# Designing a minibinder against bacterial ribosomal protein uL24

The target is uL24, a protein of the bacterial large ribosomal subunit. The site spans its N-terminal loop and nearby strands and helical residues, mixing hydrophobic side chains with many arginines and lysines.

Target sequence: MFRIRKGDRVKILSGKDKGKIGKVLRVIVSKKRVVVEGANIVKKHMRKRSEAEPGGIREIPASVHISNVSLFCPNCNNQTKFITRILEDKSKIRVCKKCGKPI

Starting binder, 80 residues in three helices: DYFRLRRAVEEVVRVAVEAGEAAEELNDEVNDALFDAEELLDAYEDADDKMRKKIDEMMRKAFRRLQEVLRKIREAMARQ

A model of the two together, with the target as the first chain:
Amino acid sequence: MFRIRKGDRVKILSGKDKGKIGKVLRVIVSKKRVVVEGANIVKKHMRKRSEAEPGGIREIPASVHISNVSLFCPNCNNQTKFITRILEDKSKIRVCKKCGKPI
Amino acid sequence: DYFRLRRAVEEVVRVAVEAGEAAEELNDEVNDALFDAEELLDAYEDADDKMRKKIDEMMRKAFRRLQEVLRKIREAMARQ
């Protein structure tokens, strides 16, 4: 379930952003959601805070549910499922189930 | 150790969802603990007997880490 972490590249599986590939900026465990760079962009009105900070409209990525993202495999150039292998030095690698290459 | 760790992962997720905003400051710590545990569960299923022995030790450590974060989440919930 939580096999996606900050920094992973993922593909959006549904909605208006379907097919977009982006980096995970944040995982929100309590909501089962992730923030993905370039996905689910919303407009937010910023209030004037001072003369130096006049406010305006900013575009920020809002979160998406983790069921709507999948890890991206650059070798298959598509979404994938992966397996984890433990190496002799106890380090971990993730390999694509489709092509068997490291991700 | 496999089923025990799997149940711990499920419990941490369930309690984190219940805690909502109370667990916000713990979010990164909880995510890291869950991620490590999920990797070990996945690796165990594919591993041979030699590797499973090594993974068992790692799984015991991951279990203790999950129990610690679970305690922290429950403490955060109690402060609300």

Every structure and outcome here is computed, with no experimental measurement of binding. Each mutant is made from, and compared with, the incumbent, meaning the best design so far.

## A16V + M58G

This mutant scores below the starting design. On helix 1, Val16 rests against target Ser30, which alanine only grazed. On helix 3, Gly58 gives up methionine's contact with target Lys90. Glycine also tends to destabilize helices, but either replacement could be responsible.

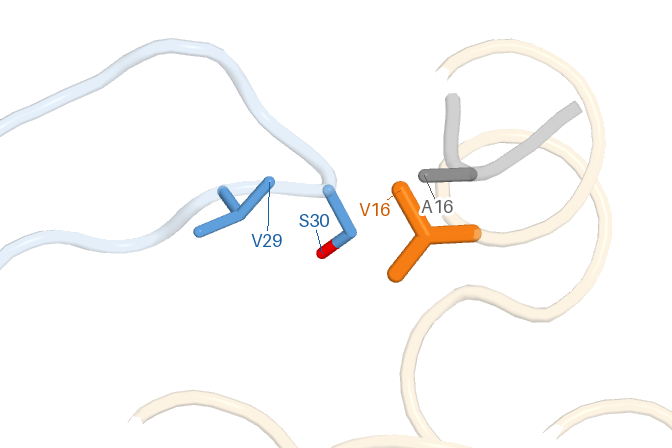
A16V near target Val29 and Ser30, with the old side chain gray, the new one orange and target residues blue. Only one of the repeated predictions is pictured each time, with dashes for its possible hydrogen bonds; the text follows the consensus of the predictions, so the two can differ.

## L34S + E38P + E39N

These helix 2 replacements are predicted to bind worse. Ser34 loses most of leucine's contact with target Phe2 and Val29, Pro38 shifts from target Arg3 to Met1, and Asn39 drops the salt bridge to target Lys92. A mid-helix proline may add strain.

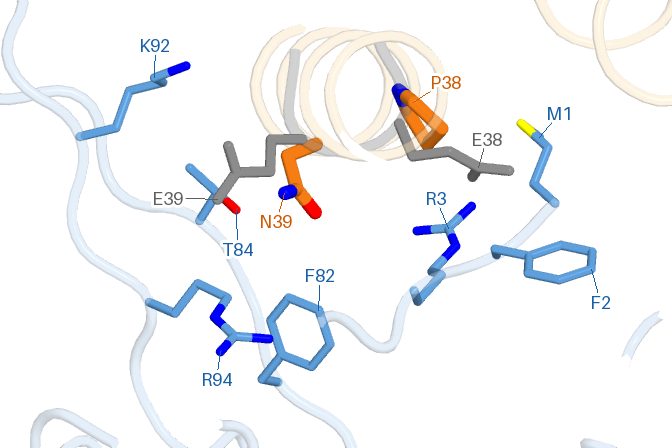
E39N and E38P with target Met1, Phe2, Arg3, Phe82, Thr84, Lys92 and Arg94.

## N31E + D46H + K72R

The mutant scores above the starting design and becomes the incumbent. Asn31 lay against target Val27 and Val29; Glu31 keeps Val27 and hydrogen-bonds to the target's Lys6 backbone. His46 settles against target Ile83, which aspartate scarcely reached. Position 72 has no steady target contact either way. The credit cannot be divided.

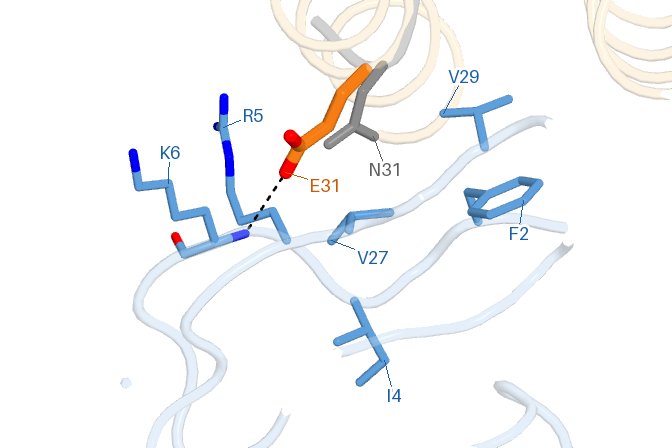
N31E among target Phe2, Ile4, Arg5, Lys6, Val27 and Val29.

## E38L

Leucine here is predicted to bind worse. Glu38 hydrogen-bonds to the backbone of target Met1 and Phe2, whereas Leu38 merely leans on those residues. The likely cost is leaving backbone groups without a polar partner.

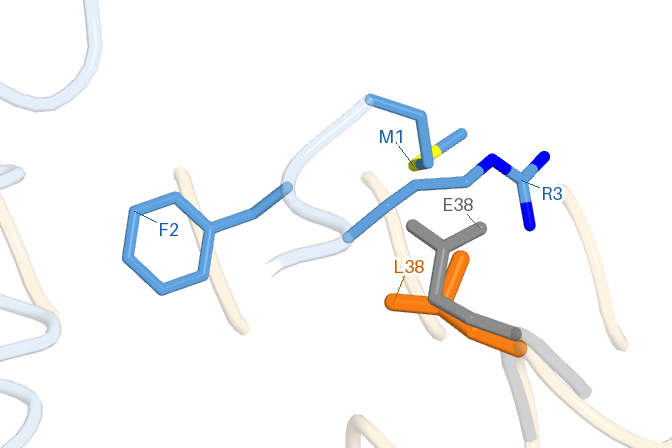
E38L beside target Met1, Phe2 and Arg3.

## A16L

A16L scores below the incumbent. Leucine reaches target Val29 and Ser30 more fully than alanine, but binder Val30 and Leu34 lose Val29, and binder Val17 loses target Lys32. The extra bulk seems to displace its neighbors.

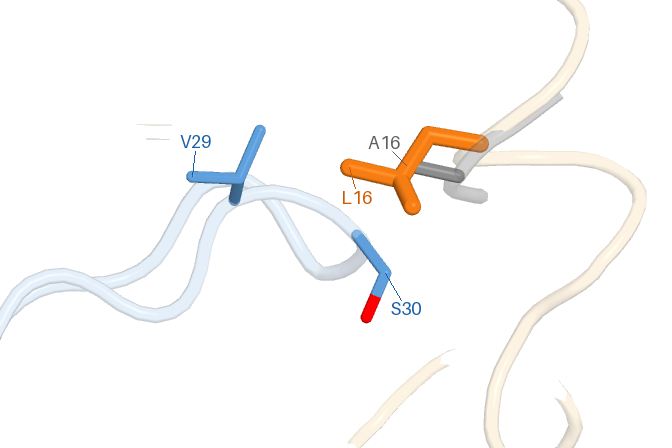
A16L next to target Val29 and Ser30.

## E31Y + A43L

Predicted binding is worse with this pair. Tyr31 trades the hydrogen bond to target Lys6 for backbone bonds to Ile4 and Arg5. Leu43 adds target Arg85 to alanine's contacts with Thr84 and Ile86, but binder His46 and Ile55 lose target Ile83 and Ile86, respectively. Crowding is one possible explanation.

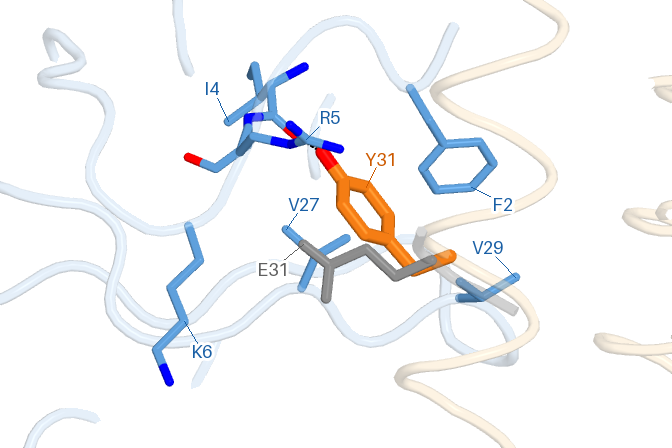
E31Y with target Phe2, Ile4, Arg5, Lys6, Val27 and Val29.

## F35E

Glutamate scores below phenylalanine. The binder's ring lies against target Arg3, Ile4, Arg5 and Arg94, while Glu35 keeps only Arg5, forming a salt bridge. Binder Asp32 loses its own bridge to that arginine. An opposite charge apparently cannot replace a broad, flat surface.

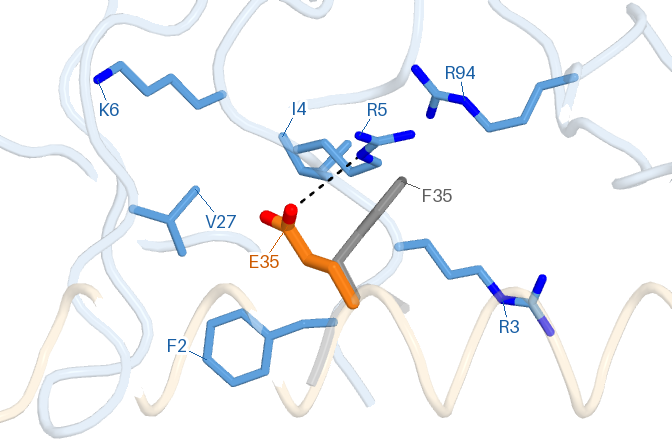
F35E among target Phe2, Arg3, Ile4, Arg5, Lys6, Val27 and Arg94.

## F35Y

This mutant scores about level with the incumbent, so Phe35 stays. Tyrosine still lies against target Arg3 and Arg5, and it hydrogen-bonds to Arg94. Aromatic rings pair well with arginine side chains, which may be why either serves.

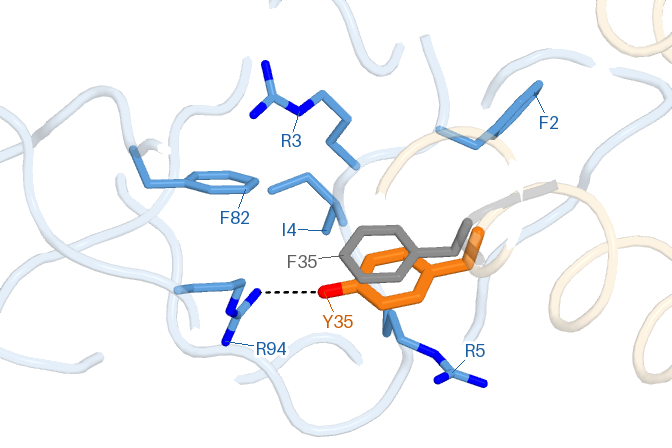
F35Y with target Phe2, Arg3, Ile4, Arg5, Phe82 and Arg94.

## E31S

Predicted binding is essentially unchanged, and Glu31 stays. Serine keeps the contact with target Val27 but loses the hydrogen bond to the Lys6 backbone. That bond therefore looks dispensable, and it may not explain the earlier gain from N31E + D46H + K72R.

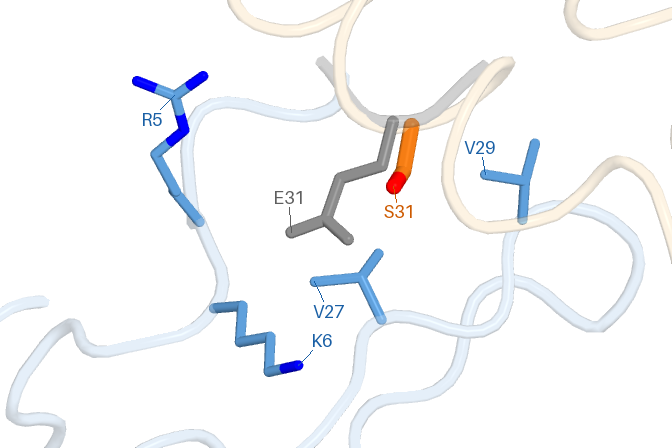
E31S near target Arg5, Lys6, Val27 and Val29.

## F35L + A43K

The pair scores far below the incumbent. No reliable binding arrangement emerges, so new contacts cannot be read. The replacements remove the ring among the target's arginines and put a long, positive side chain where alanine met target Thr84 and Ile86. Either could hurt.

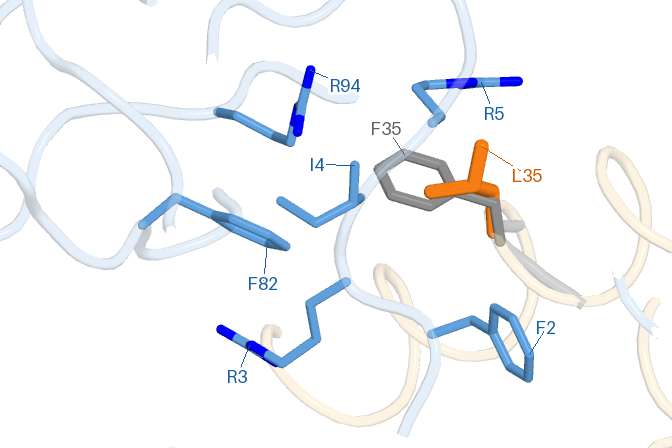
F35L, overlaid on the earlier design's pose, with target Phe2, Arg3, Ile4, Arg5, Phe82 and Arg94.

## E39L

E39L is predicted to bind better and is carried forward. Glu39 formed salt bridges with target Lys92 and Arg94. Leucine lies against both and also reaches target Phe82. Lysine and arginine have long hydrocarbon stems, so covering those and the phenyl ring plausibly outweighs the lost charge pairing.

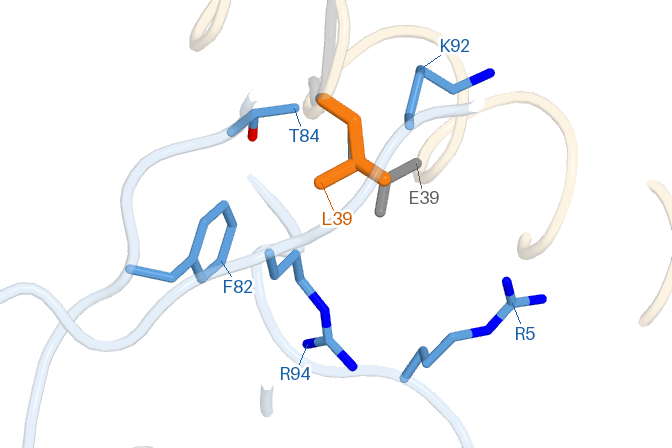
E39L among target Arg5, Phe82, Thr84, Lys92 and Arg94.

## E31K + L34S

This combination scores far below the incumbent, and the model cannot place it with confidence. Lysine brings positive charge near target Arg5 and Lys6, while serine removes the leucine that covered target Val29. Repulsion and lost hydrophobic contact are both plausible causes.

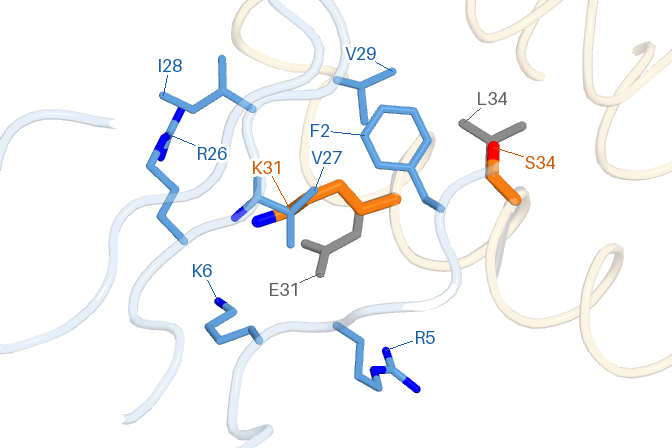
E31K and L34S, overlaid on the earlier design's pose, with target Phe2, Arg5, Lys6, Arg26, Val27, Ile28 and Val29.

## F35P + E38D

The mutant is predicted to bind far worse. Asp38 retains the hydrogen bond to the target's Met1 backbone and adds a salt bridge to Arg3. Pro35 keeps only target Arg5 from the ring's contacts and may distort helix 2, making it the likelier, though unproven, culprit.

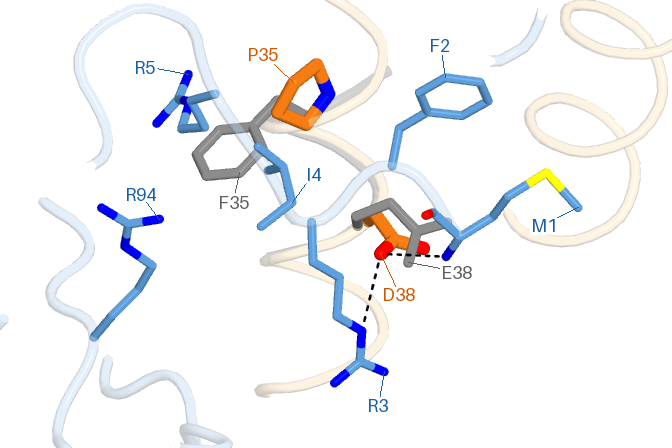
F35P and E38D with target Met1, Phe2, Arg3, Ile4, Arg5 and Arg94.

## K54E + R60E

These helix 3 replacements score above the incumbent, and both are kept. Neither position touches the target steadily before or after, so contacts do not explain the gain. A more negative binder may suit this positively charged target.

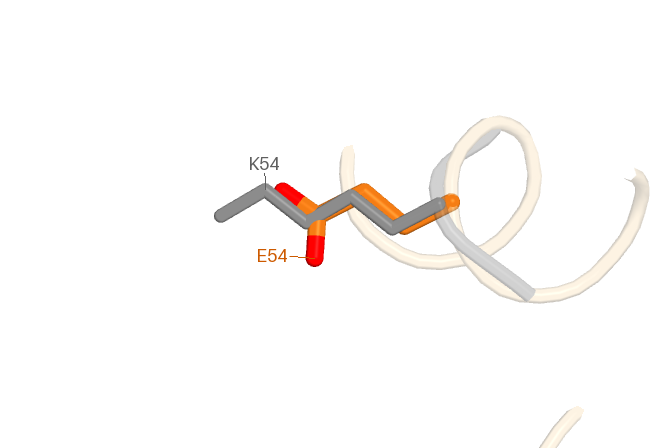
K54E, with no target residue close enough to draw.

## E38Y

Tyrosine is predicted to bind worse. In the incumbent, Glu38 hydrogen-bonds to the target's Met1 backbone and forms a salt bridge with Arg3. Tyr38 hydrogen-bonds to Arg3 and reaches target Phe82, but loses both original bonds, and binder Asp42 loses its bridge to Arg3. As with leucine, added hydrophobic surface seems a poor trade here.

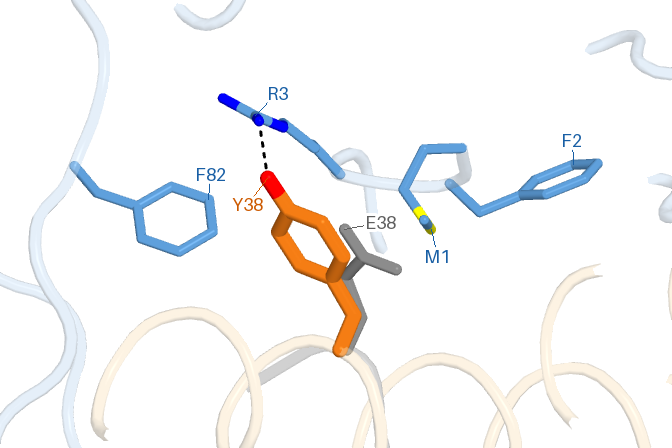
E38Y beside target Met1, Phe2, Arg3 and Phe82.

## F35E + D42Q

Together these score far below the incumbent. Glu35 again keeps only target Arg5. Gln42 preserves aspartate's hydrogen bonds to target Thr84 but cannot form its salt bridge to Arg3. F35E alone cost less in an earlier design, hinting that the charge at 42 matters too.

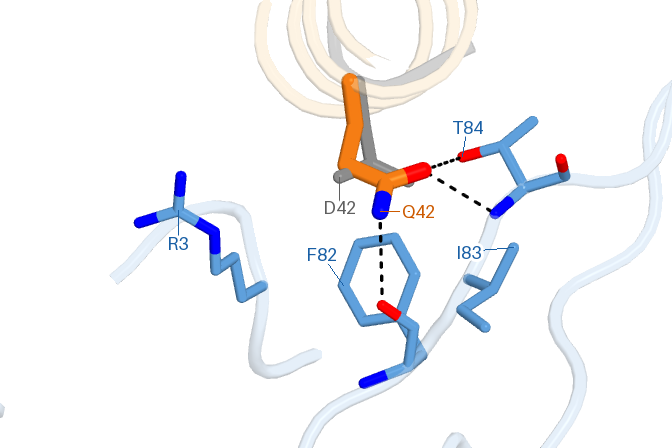
D42Q with target Arg3, Phe82, Ile83 and Thr84.

## E10W + F35L + L40V

This mutant scores below the incumbent. Trp10, on helix 1, only brushes target Met1, and Val40 keeps leucine's contact with target Lys92. Leu35 holds target Arg3 and Arg5 but loses Arg94. That fits a preference for a ring, without isolating it.

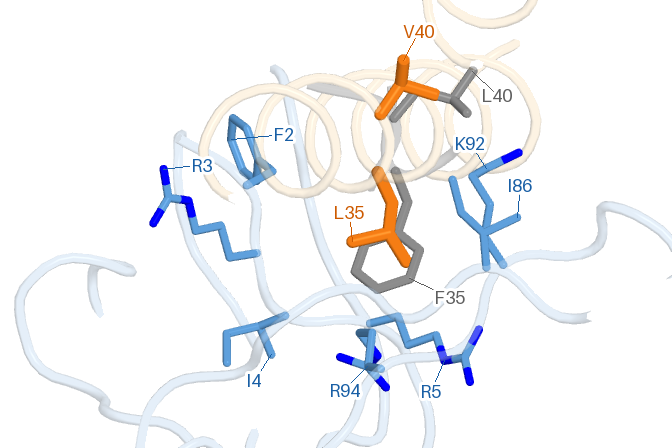
F35L and L40V with target Phe2, Arg3, Ile4, Arg5, Ile86, Lys92 and Arg94.

## N27L + V30L

The prediction is for worse binding. Binder Asn27 hydrogen-bonds to the backbone of target Val27 and Val29; leucine cannot, and rests on target Arg26 instead. Position 30 touches target Val29 either way, so the lost bonds are the more likely cause.

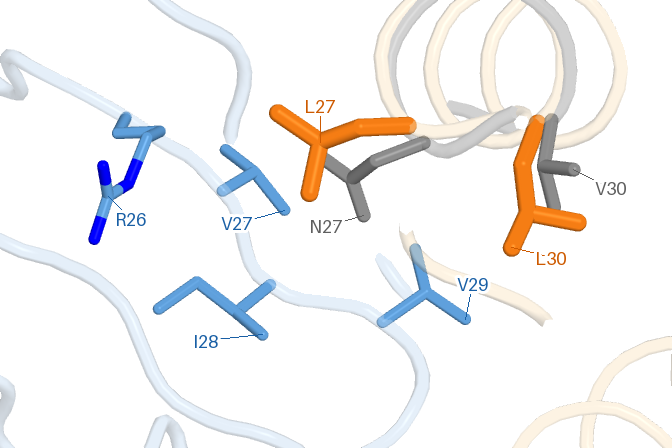
N27L and V30L beside target Arg26, Val27, Ile28 and Val29.

## L34I

Isoleucine scores below leucine, which stays. It keeps target Val29 and adds Phe2, so the contacts do not account for the drop. Its beta-branched shape may sit less comfortably in the helix.

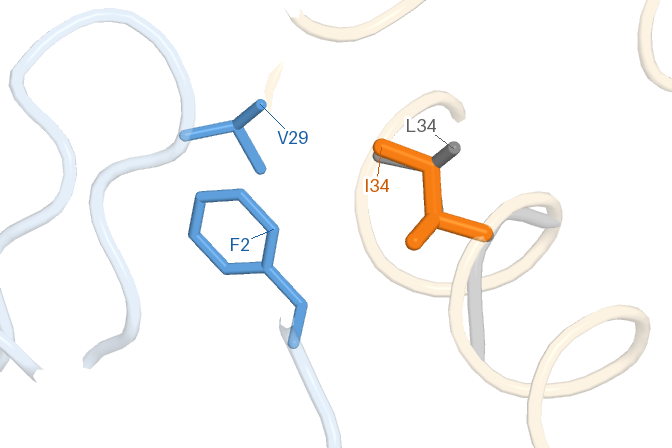
L34I with target Phe2 and Val29.

## The resulting design

The best design carries N31E + E39L + D46H + K54E + R60E + K72R. It scores far above the start, with a confidently predicted interface.

Final sequence: DYFRLRRAVEEVVRVAVEAGEAAEELNDEVEDALFDAELLLDAYEHADDKMRKEIDEMMEKAFRRLQEVLRRIREAMARQ

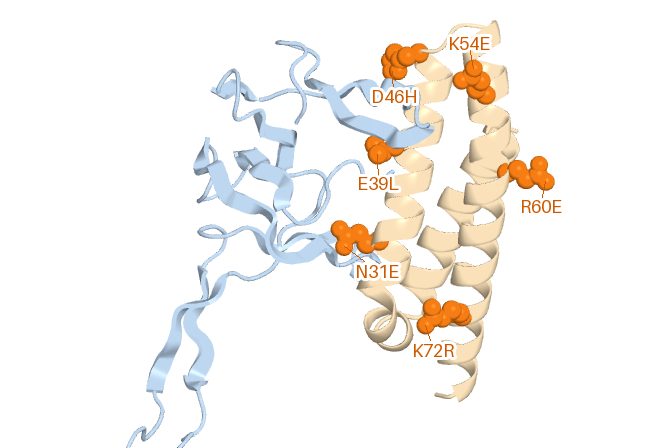
The final complex, with the target pale blue, the binder pale orange and side chains that differ from the start as orange spheres.

## What this target wants from a binder

The predictions favor an interface carried by helix 2, with an aromatic ring at binder position 35 among the target's arginines, leucine at 39 against target Phe82, Lys92 and Arg94, and leucine at 34 over target Val29. Glu38 is favored for bonding to the target's N-terminus and Arg3. Binder Asn27 and Asp42, which hydrogen-bond to the target's backbone, also look worth keeping, though each was changed only in combination.

Position 31 accepts glutamate or serine. Alanine is favored at 16 and, less certainly, at 43, and extra negative charge on helix 3 appears helpful. The predictions argue against bulk at 16, hydrophobic side chains at 38 and losing the ring at 35. On the evidence of combined replacements alone, they also discourage proline in helix 2 and new lysines facing this positive surface.